The target is the ATP-binding protein of an ABC transporter, the component that powers transport by hydrolysing ATP.

Target sequence: MAPILRVEGVKKRFGGNVVLDGVDLEVEKGEIRGLIGPNGAGKTTLFNLISGIYSIDDGKIIFDGKRLDKMKQHEICRAGVARTFQIAKPILGMTVLQNVISGRIFGARQIFNVEKATREAMDILKFVGLEGKASVPVESLAIGDIRRLEIARAIACEPKLILLDEVLAGLSVQEIEVALKFIEEMREKFGVTVIMVEHVMRAVMGISDRVSVLHNGKIICTGKPKEVACNKQVIESYMGRE

The starting design is a 63-residue minibinder: DIFDFDYSEFTDEELKAFKEKLDFLKSGDNEEELRKQSPRQRRLILNYAKKMAKSYVKYLKSQ

Predicted structure:
Amino acid sequence: MAPILRVEGVKKRFGGNVVLDGVDLEVEKGEIRGLIGPNGAGKTTLFNLISGIYSIDDGKIIFDGKRLDKMKQHEICRAGVARTFQIAKPILGMTVLQNVISGRIFGARQIFNVEKATREAMDILKFVGLEGKASVPVESLAIGDIRRLEIARAIACEPKLILLDEVLAGLSVQEIEVALKFIEEMREKFGVTVIMVEHVMRAVMGISDRVSVLHNGKIICTGKPKEVACNKQVIESYMGRE
Amino acid sequence: DIFDFDYSEFTDEELKAFKEKLDFLKSGDNEEELRKQSPRQRRLILNYAKKMAKSYVKYLKSQ
Repeated sequence: MAPILRVEGVKKRFGGNVVLDGVDLEVEKGEIRGLIGPNGAGKTTLFNLISGIYSIDDGKIIFDGKRLDKMKQHEICRAGVARTFQIAKPILGMTVLQNVISGRIFGARQIFNVEKATREAMDILKFVGLEGKASVPVESLAIGDIRRLEIARAIACEPKLILLDEVLAGLSVQEIEVALKFIEEMREKFGVTVIMVEHVMRAVMGISDRVSVLHNGKIICTGKPKEVACNKQVIESYMGRE
Repeated sequence: DIFDFDYSEFTDEELKAFKEKLDFLKSGDNEEELRKQSPRQRRLILNYAKKMAKSYVKYLKSQ
């Protein structure tokens, strides 16, 4: 079966700074893929390239048989790629509910009747446990609720592929477990493919089918969590040694 | 036109992000479906696009 996402020889530099130096990555449909690596390894840049925020300098990005690297952001969004950072920061002047409504309008559903979008957004809020805070301004949310909102907005887009960028940051152990259940339910119930960048290593190792390690602009290892955790090159990349 | 909007408050970066949302609304069958909505519904949708664009630019600047 062909992978849903193929990143082939992707390079990206900003001025003289080479950030990605030949990234190869293949993700299967319905997979939860962990993307780990030390800070500065290029993880955010790779997500920015897949989501169309920046253009690649070389290589190809192929999603569901189409060249994402040839698409504008709105085309990538219509193709079913969503990313939490695009909705991660609170939209000031909007409630929790309005933040989820934006995903119904500007996602794969494209619901332009706001009353209908509202009803569907409420169901999504119930799913993530935020229905009681629907009318709350996002500025007043605690970090755990902000993370739940990020997931709700991603679900609202009904993506084929979702890029989760540190959605577990700042959560308690209990909150992390709840968030991981939501991520698994997205995959199991909606067939969503997930790539997640996290620093909570136990969480990423526990939920991922496979893990890819990005170091100095290259994927140095891909495998099952146990295999990656024991890989000498991976351990050395986090130690900052040769 | 249904996409007339006061752009005077936007920075160049915000306007670029907002135009990506307009491109979404103009793509495929979206513009036709949007024209079927009331003027109030269309205004609401454009206000969502405005706030999303501003929030996105603020996020990019914080990276």

The site combines helices and loops. It offers nonpolar target side chains, including Ile91, Met94, Ile105, Phe106, Phe112 and Val114, alongside the polar His74, Arg78 and Gln110. Every structure and effect described here is computed rather than measured.

Each mutant is made from, and compared with, the best design so far, called the reference. Edits carry forward only when a mutant becomes the reference.

## Mutant 1

What does F5H+F24Y+Q37R+Y56F do to the starting design?

Result: The mutant is a much poorer predicted binder. In the reference, binder Phe24 lies against target His74, Arg78, Phe106, Gly107 and Gln110, and binder Gln37 against target Phe112. The mutant cannot be placed reliably, so no single edit can be blamed.

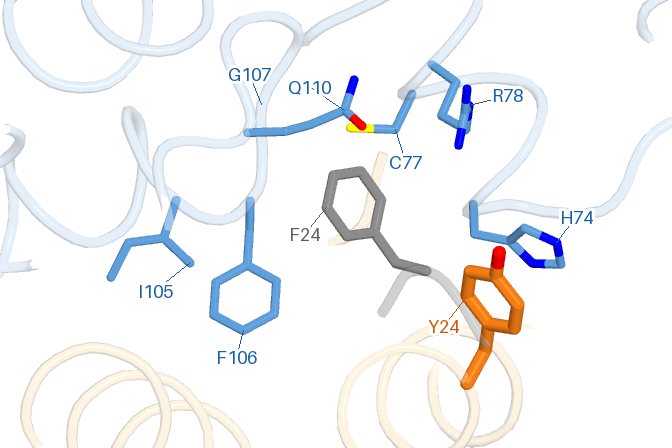
F24Y laid onto the reference pose, with the old side chain gray, the new one orange and target residues, including His74, Arg78 and Phe106, blue. Only one of the repeated predictions is pictured each time, with dashes for its possible hydrogen bonds; the text follows the consensus of the predictions, so the two can differ.

## Mutant 2

How does F24E+M52L+Y56M fare?

Result: It is a poorer predicted binder. Binder Glu24 keeps target His74 and hydrogen-bonds to Gln110, but loses the ring's packing against Arg78, Phe106 and Gly107. Binder Leu52 gives up target Ser102, while binder Met56 reaches target Gln86. The lost packing may outweigh these gains.

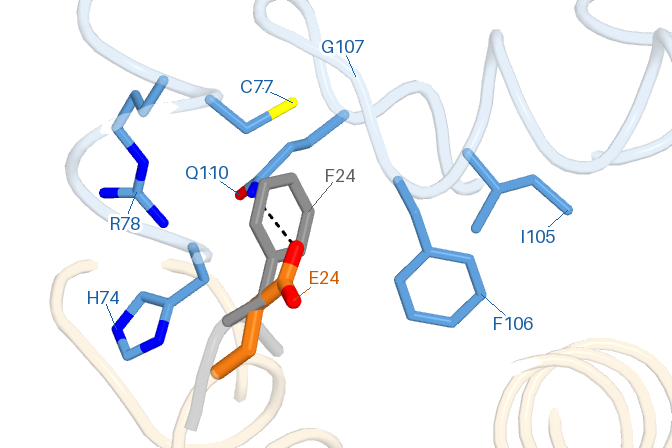
F24E beside target His74, Arg78, Phe106 and Gln110.

## Mutant 3

What follows from F24H+S27A+Y56L+Y59E?

Result: A much poorer predicted binder emerges, with no dependable placement. The edits replace three aromatic side chains and remove the hydroxyl with which binder Ser27 bonds to target Arg78. Their effects cannot be separated.

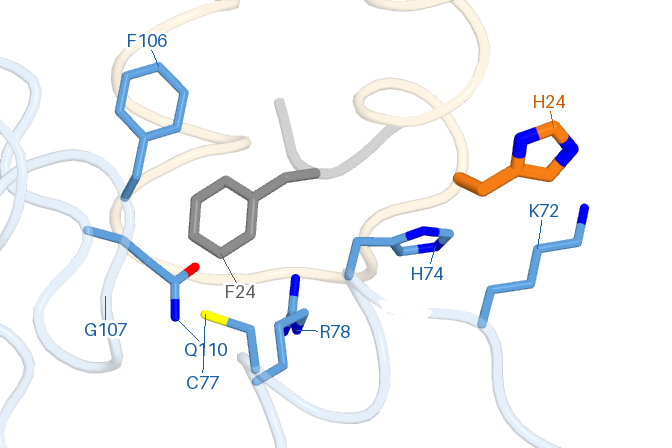
F24H laid onto the reference pose, near target His74, Arg78 and Phe106.

## Mutant 4

Where does D23T+L44F+L60A+Q63R leave us?

Result: It is about as good a predicted binder as the reference, which stays. Binder Phe44 touches target Val114 as leucine did, and the other edited positions have little or no contact before or after. Gains and losses elsewhere may cancel.

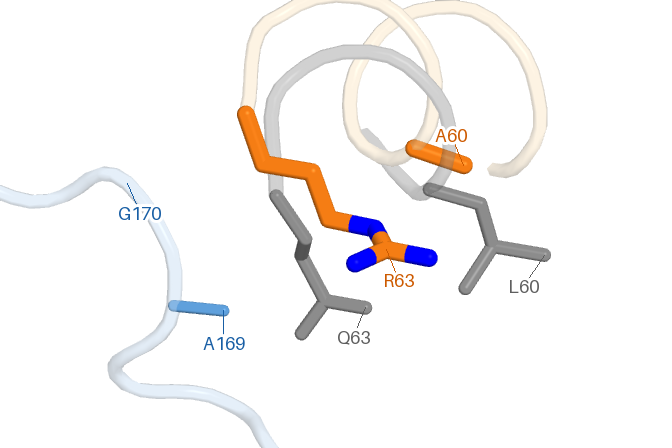
Q63R and L60A with target Ala169 and Gly170, the old binder laid onto the new pose.

## Mutant 5

What happens when Y48I trades a ring for a branched chain?

Result: The mutant is a better predicted binder and becomes the reference. On the binder's third helix, Tyr48 touched target Met94, Gln98, Ile101, Ser102 and Ile105. Isoleucine keeps Met94 and Ser102 and adds Phe106. A compact nonpolar group may fit here better, even though it reaches fewer residues.

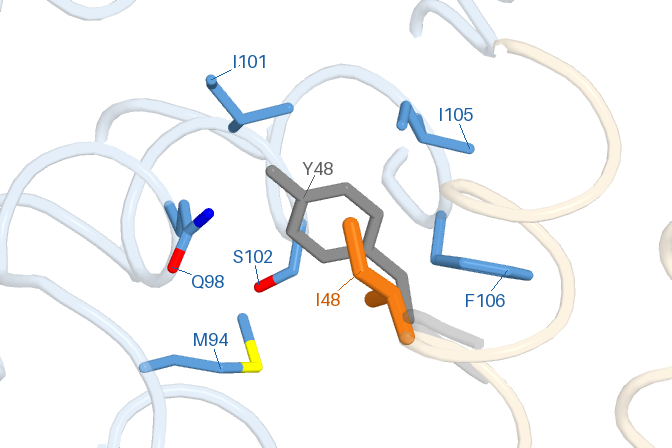
Y48I among target Met94, Gln98, Ser102 and Phe106.

## Mutant 6

What should we expect from F24Y+E33Y+L44V?

Result: This is a far poorer predicted binder. Binder Tyr24 gains a hydrogen bond to the target's Gly107 backbone but loses Gln110 and Phe112. The other edited residues keep their partners, while binder Lys51 loses its bond to the target's Gly93 backbone. The added hydroxyl at 24 may disturb the fit, though it is not tested alone.

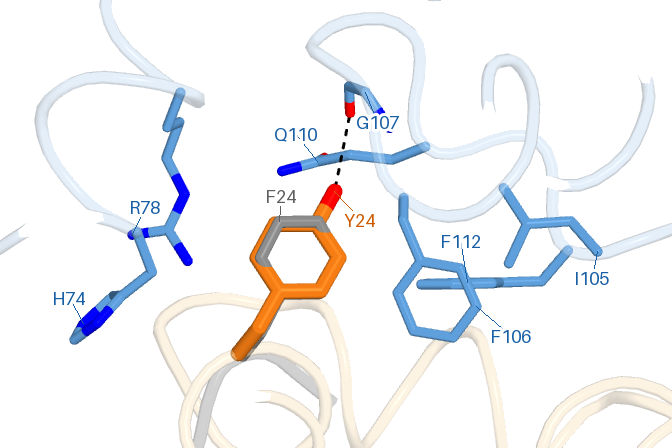
F24Y with target His74, Phe106, Gly107 and Phe112.

## Mutant 7

How does E20D+L25N+Y59V compare?

Result: It makes a much poorer predicted binder, whose position is uncertain. In the reference, binder Leu25 rests on target Phe106 and Phe112, and binder Tyr59 on target Phe85. A polar asparagine and a shorter valine plausibly cover these rings less well.

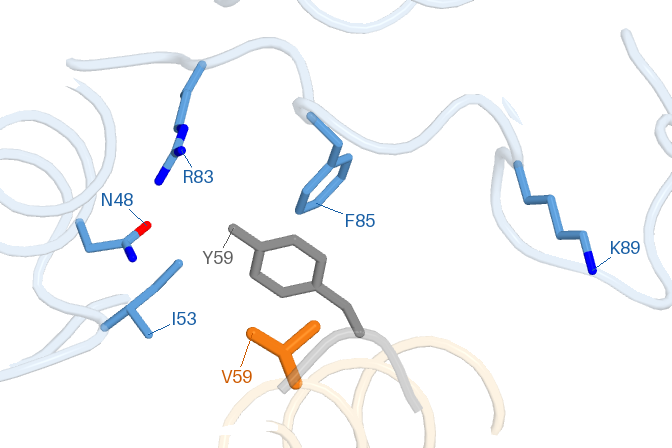
Y59V with target Ile53, Phe85 and Lys89.

## Mutant 8

What comes of F24R+L44N+A49S+Y56P?

Result: The mutant is a far poorer predicted binder and finds no reliable pose. Binder Phe24 and Ala49 had touched target Phe106, and binder Leu44 target Val114. All three turn polar, while proline may distort the third helix. Any of these could contribute.

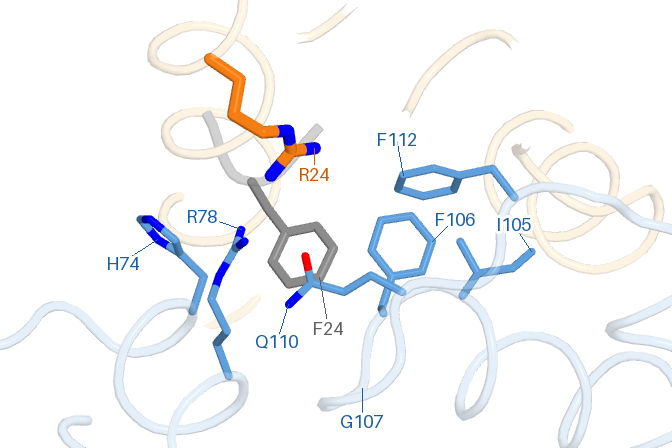
F24R laid onto the reference pose, near target His74, Arg78 and Phe106.

## Mutant 9

Does K21R, which keeps the positive charge, matter?

Result: Yes, it gives a much poorer predicted binder. Both lysine and arginine reach from the first helix to target Phe106, so the contacts do not explain the drop.

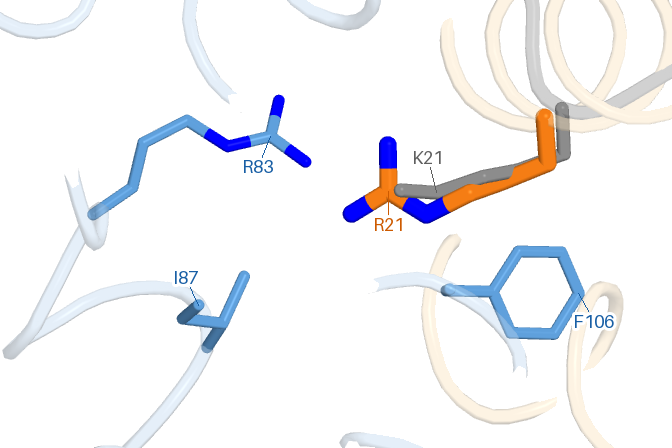
K21R beside target Arg83, Ile87 and Phe106.

## Mutant 10

What about I45M, one nonpolar side chain for another?

Result: It is a far poorer predicted binder. From the third helix, binder Ile45 nestles among target Ile105, Phe106, Phe112 and Val114, whereas the mutant has no trustworthy placement. This spot probably needs isoleucine's branched shape, which the longer, flexible methionine lacks.

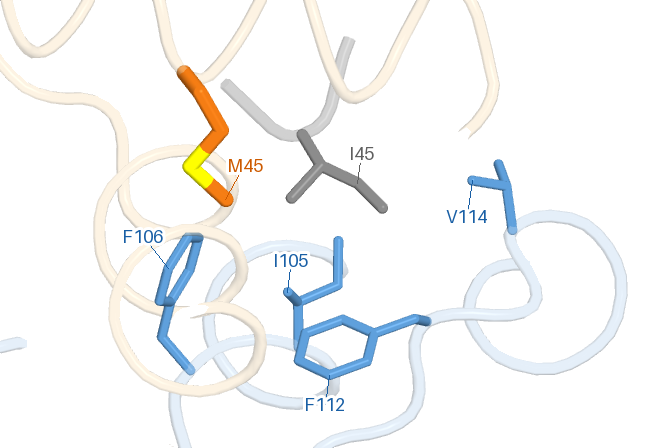
I45M laid onto the reference pose, among target Ile105, Phe106, Phe112 and Val114.

## Mutant 11

How does the design respond to I48Q?

Result: It becomes a poorer predicted binder. Binder Gln48 keeps target Met94 but loses Ser102 and Phe106. Tyrosine also missed Phe106, suggesting that nonpolar contact with this ring is part of isoleucine's advantage.

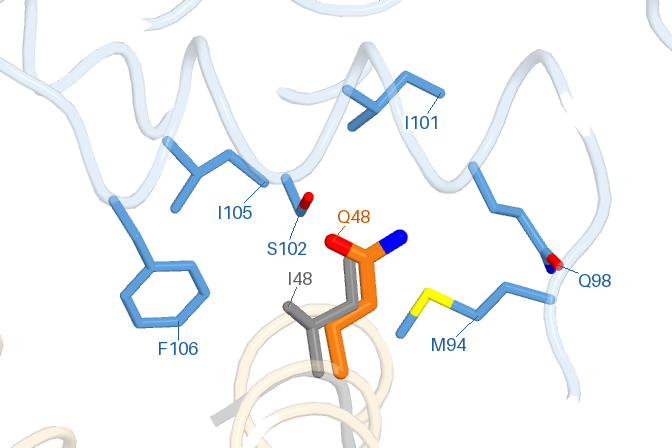
I48Q with target Met94, Ser102 and Phe106.

## Mutant 12

What does N30V do in the second helix?

Result: The edit yields a much poorer predicted binder. Valine still touches target Phe112 but cannot make asparagine's hydrogen bond to Gln110, and binder Lys21 leaves target Phe106. The lost bond need not be the cause, since a branched side chain may itself shift the local fit.

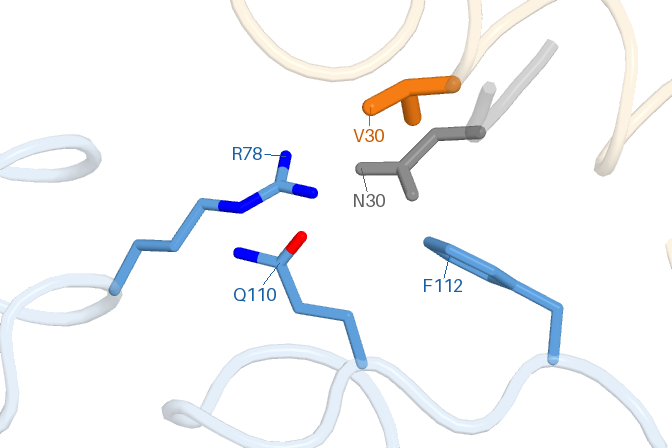
N30V near target Arg78, Gln110 and Phe112.

## Mutant 13

How does D23F+Q37N+L44M+I45P turn out?

Result: It is a far poorer predicted binder, with no convincing pose. Proline replaces the well-packed binder Ile45 and cannot donate a helical backbone hydrogen bond. That makes it a likely culprit, although three other edits accompany it.

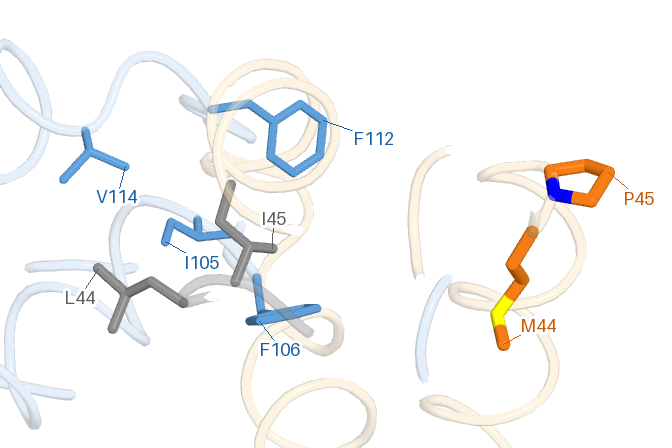
I45P and L44M laid onto the reference pose, with target Ile105, Phe106, Phe112 and Val114.

## Mutant 14

What if M52E puts a negative charge on the third helix?

Result: The mutant is a much poorer predicted binder. Glutamate keeps target Ile91, hydrogen-bonds to Ser102 and forms a salt bridge with Arg153, but loses methionine's contact with Phe106. Binder Tyr59 also leaves target Phe85. The new polar bonds apparently do not repay the lost packing and the cost of partly burying a charge.

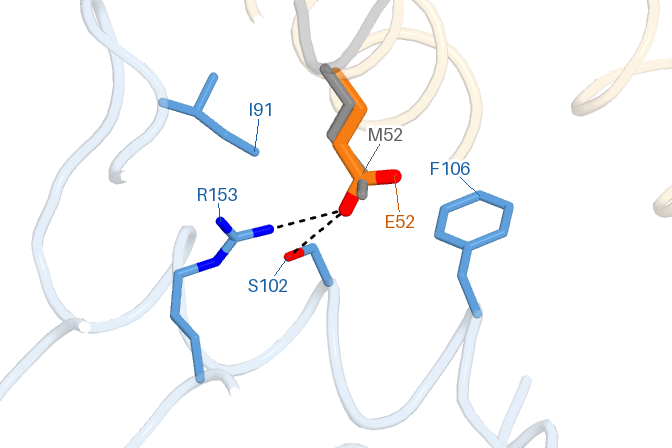
M52E with target Ile91, Ser102, Phe106 and Arg153.

## Mutant 15

What does F24K do on its own?

Result: It produces a far poorer predicted binder. Phenylalanine lay against target His74, Phe106, Gln110 and Phe112, while lysine only grazes His74 and Phe112. This isolated edit supports the inference that the spot favors a nonpolar ring.

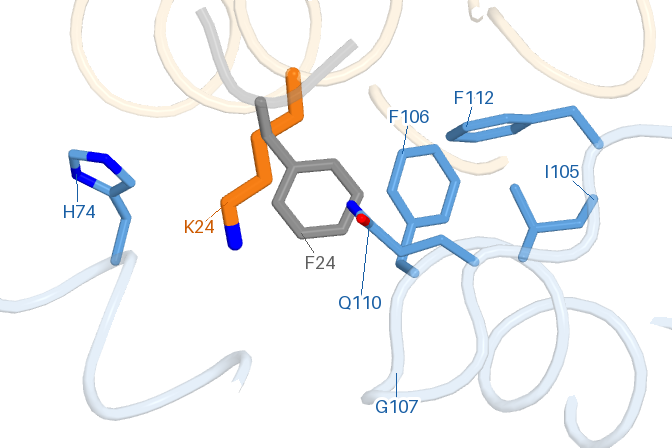
F24K near target His74, Phe106, Gln110 and Phe112.

## Mutant 16

What follows from S27E+N30G+L44F+S55T?

Result: A better predicted binder emerges and becomes the reference. In a loop, binder Glu27 touches target His74 and Arg78 and makes backbone hydrogen bonds with Arg78 and Gln110, despite the like charge of nearby target Glu75. Binder Gly30 gives up asparagine's bond to target Gln110, but binder Phe24 gains a backbone bond there.

Binder Phe44 adds target Ile101. Binder Thr55, where serine had no steady contact, meets target Ile91 and bonds to the Leu92 backbone. No edit can be credited alone.

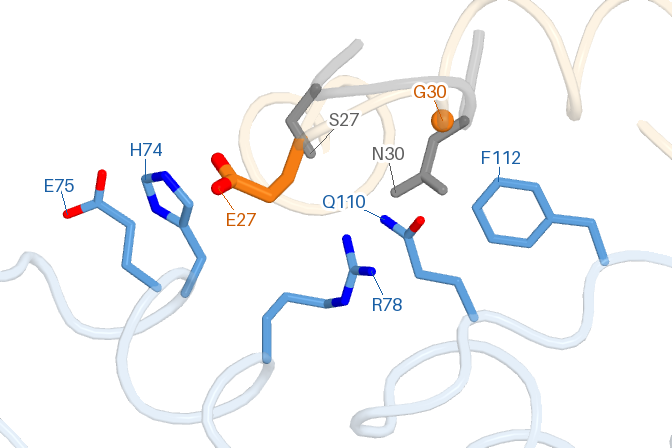
S27E and N30G with target His74, Glu75, Arg78 and Gln110.

## Mutant 17

How does E13D+K21L+K61R fare?

Result: It is a better predicted binder and takes over as the reference. Binder Leu21 keeps lysine's contact with target Phe106 and adds Phe85 and Gln86. Binder Phe24 gains target Phe85 and Phe112, and binder Tyr56 gains target Ile53. Binder positions 13 and 61 have no steady contact before or after, so leucine's nonpolar packing is the likeliest explanation, though it is not isolated.

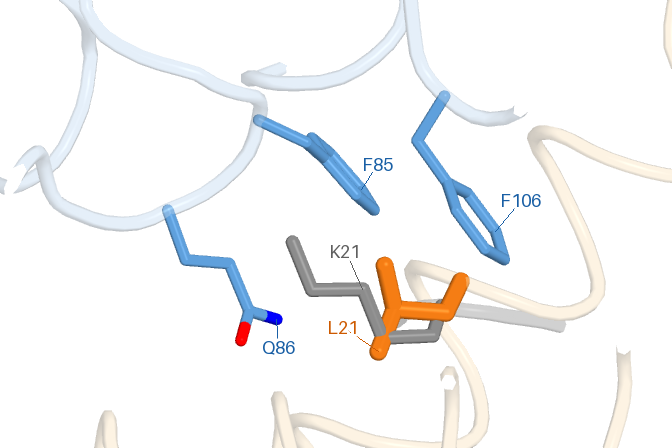
K21L against target Phe85, Gln86 and Phe106.

## What the target wants

Mutant 17 is the best design overall and a far better predicted binder than the start. It carries E13D+K21L+S27E+N30G+L44F+Y48I+S55T+K61R, and its interface is modelled with confidence.

Final sequence: DIFDFDYSEFTDDELKAFKELLDFLKEGDGEEELRKQSPRQRRFILNIAKKMAKTYVKYLRSQ

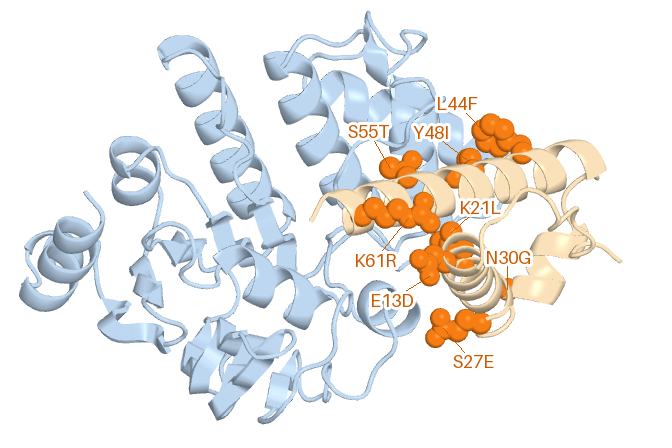
The final complex, with the target pale blue, the binder pale orange and side chains that differ from the start as orange spheres.

The predictions favor a closely fitted nonpolar face around target Phe106 and Phe112, built from Leu21, Phe24 and Leu25 on the binder's first helix and Ile45, Ile48, Ala49 and Met52 on its third. Single edits give the firmest support to a nonpolar ring at 24, branched nonpolar side chains at 45 and 48, and an uncharged, nonpolar one at 52.

Around that face, the favored design hydrogen-bonds to the target's Leu92 and Gly93 backbone through binder Thr55 and Lys51, and to target Gln110 through binder Phe24 and Glu27. Support for binder Leu21, Glu27, Gly30, Phe44 and Thr55 comes only from combined edits.

The predictions disfavor charge at binder positions 24 and 52, glutamine at 48, valine at 30 and, less certainly, proline in the third helix. Even mild-looking edits such as K21R and I45M can sharply reduce predicted binding, and a new salt bridge need not make up for lost packing on target Phe106.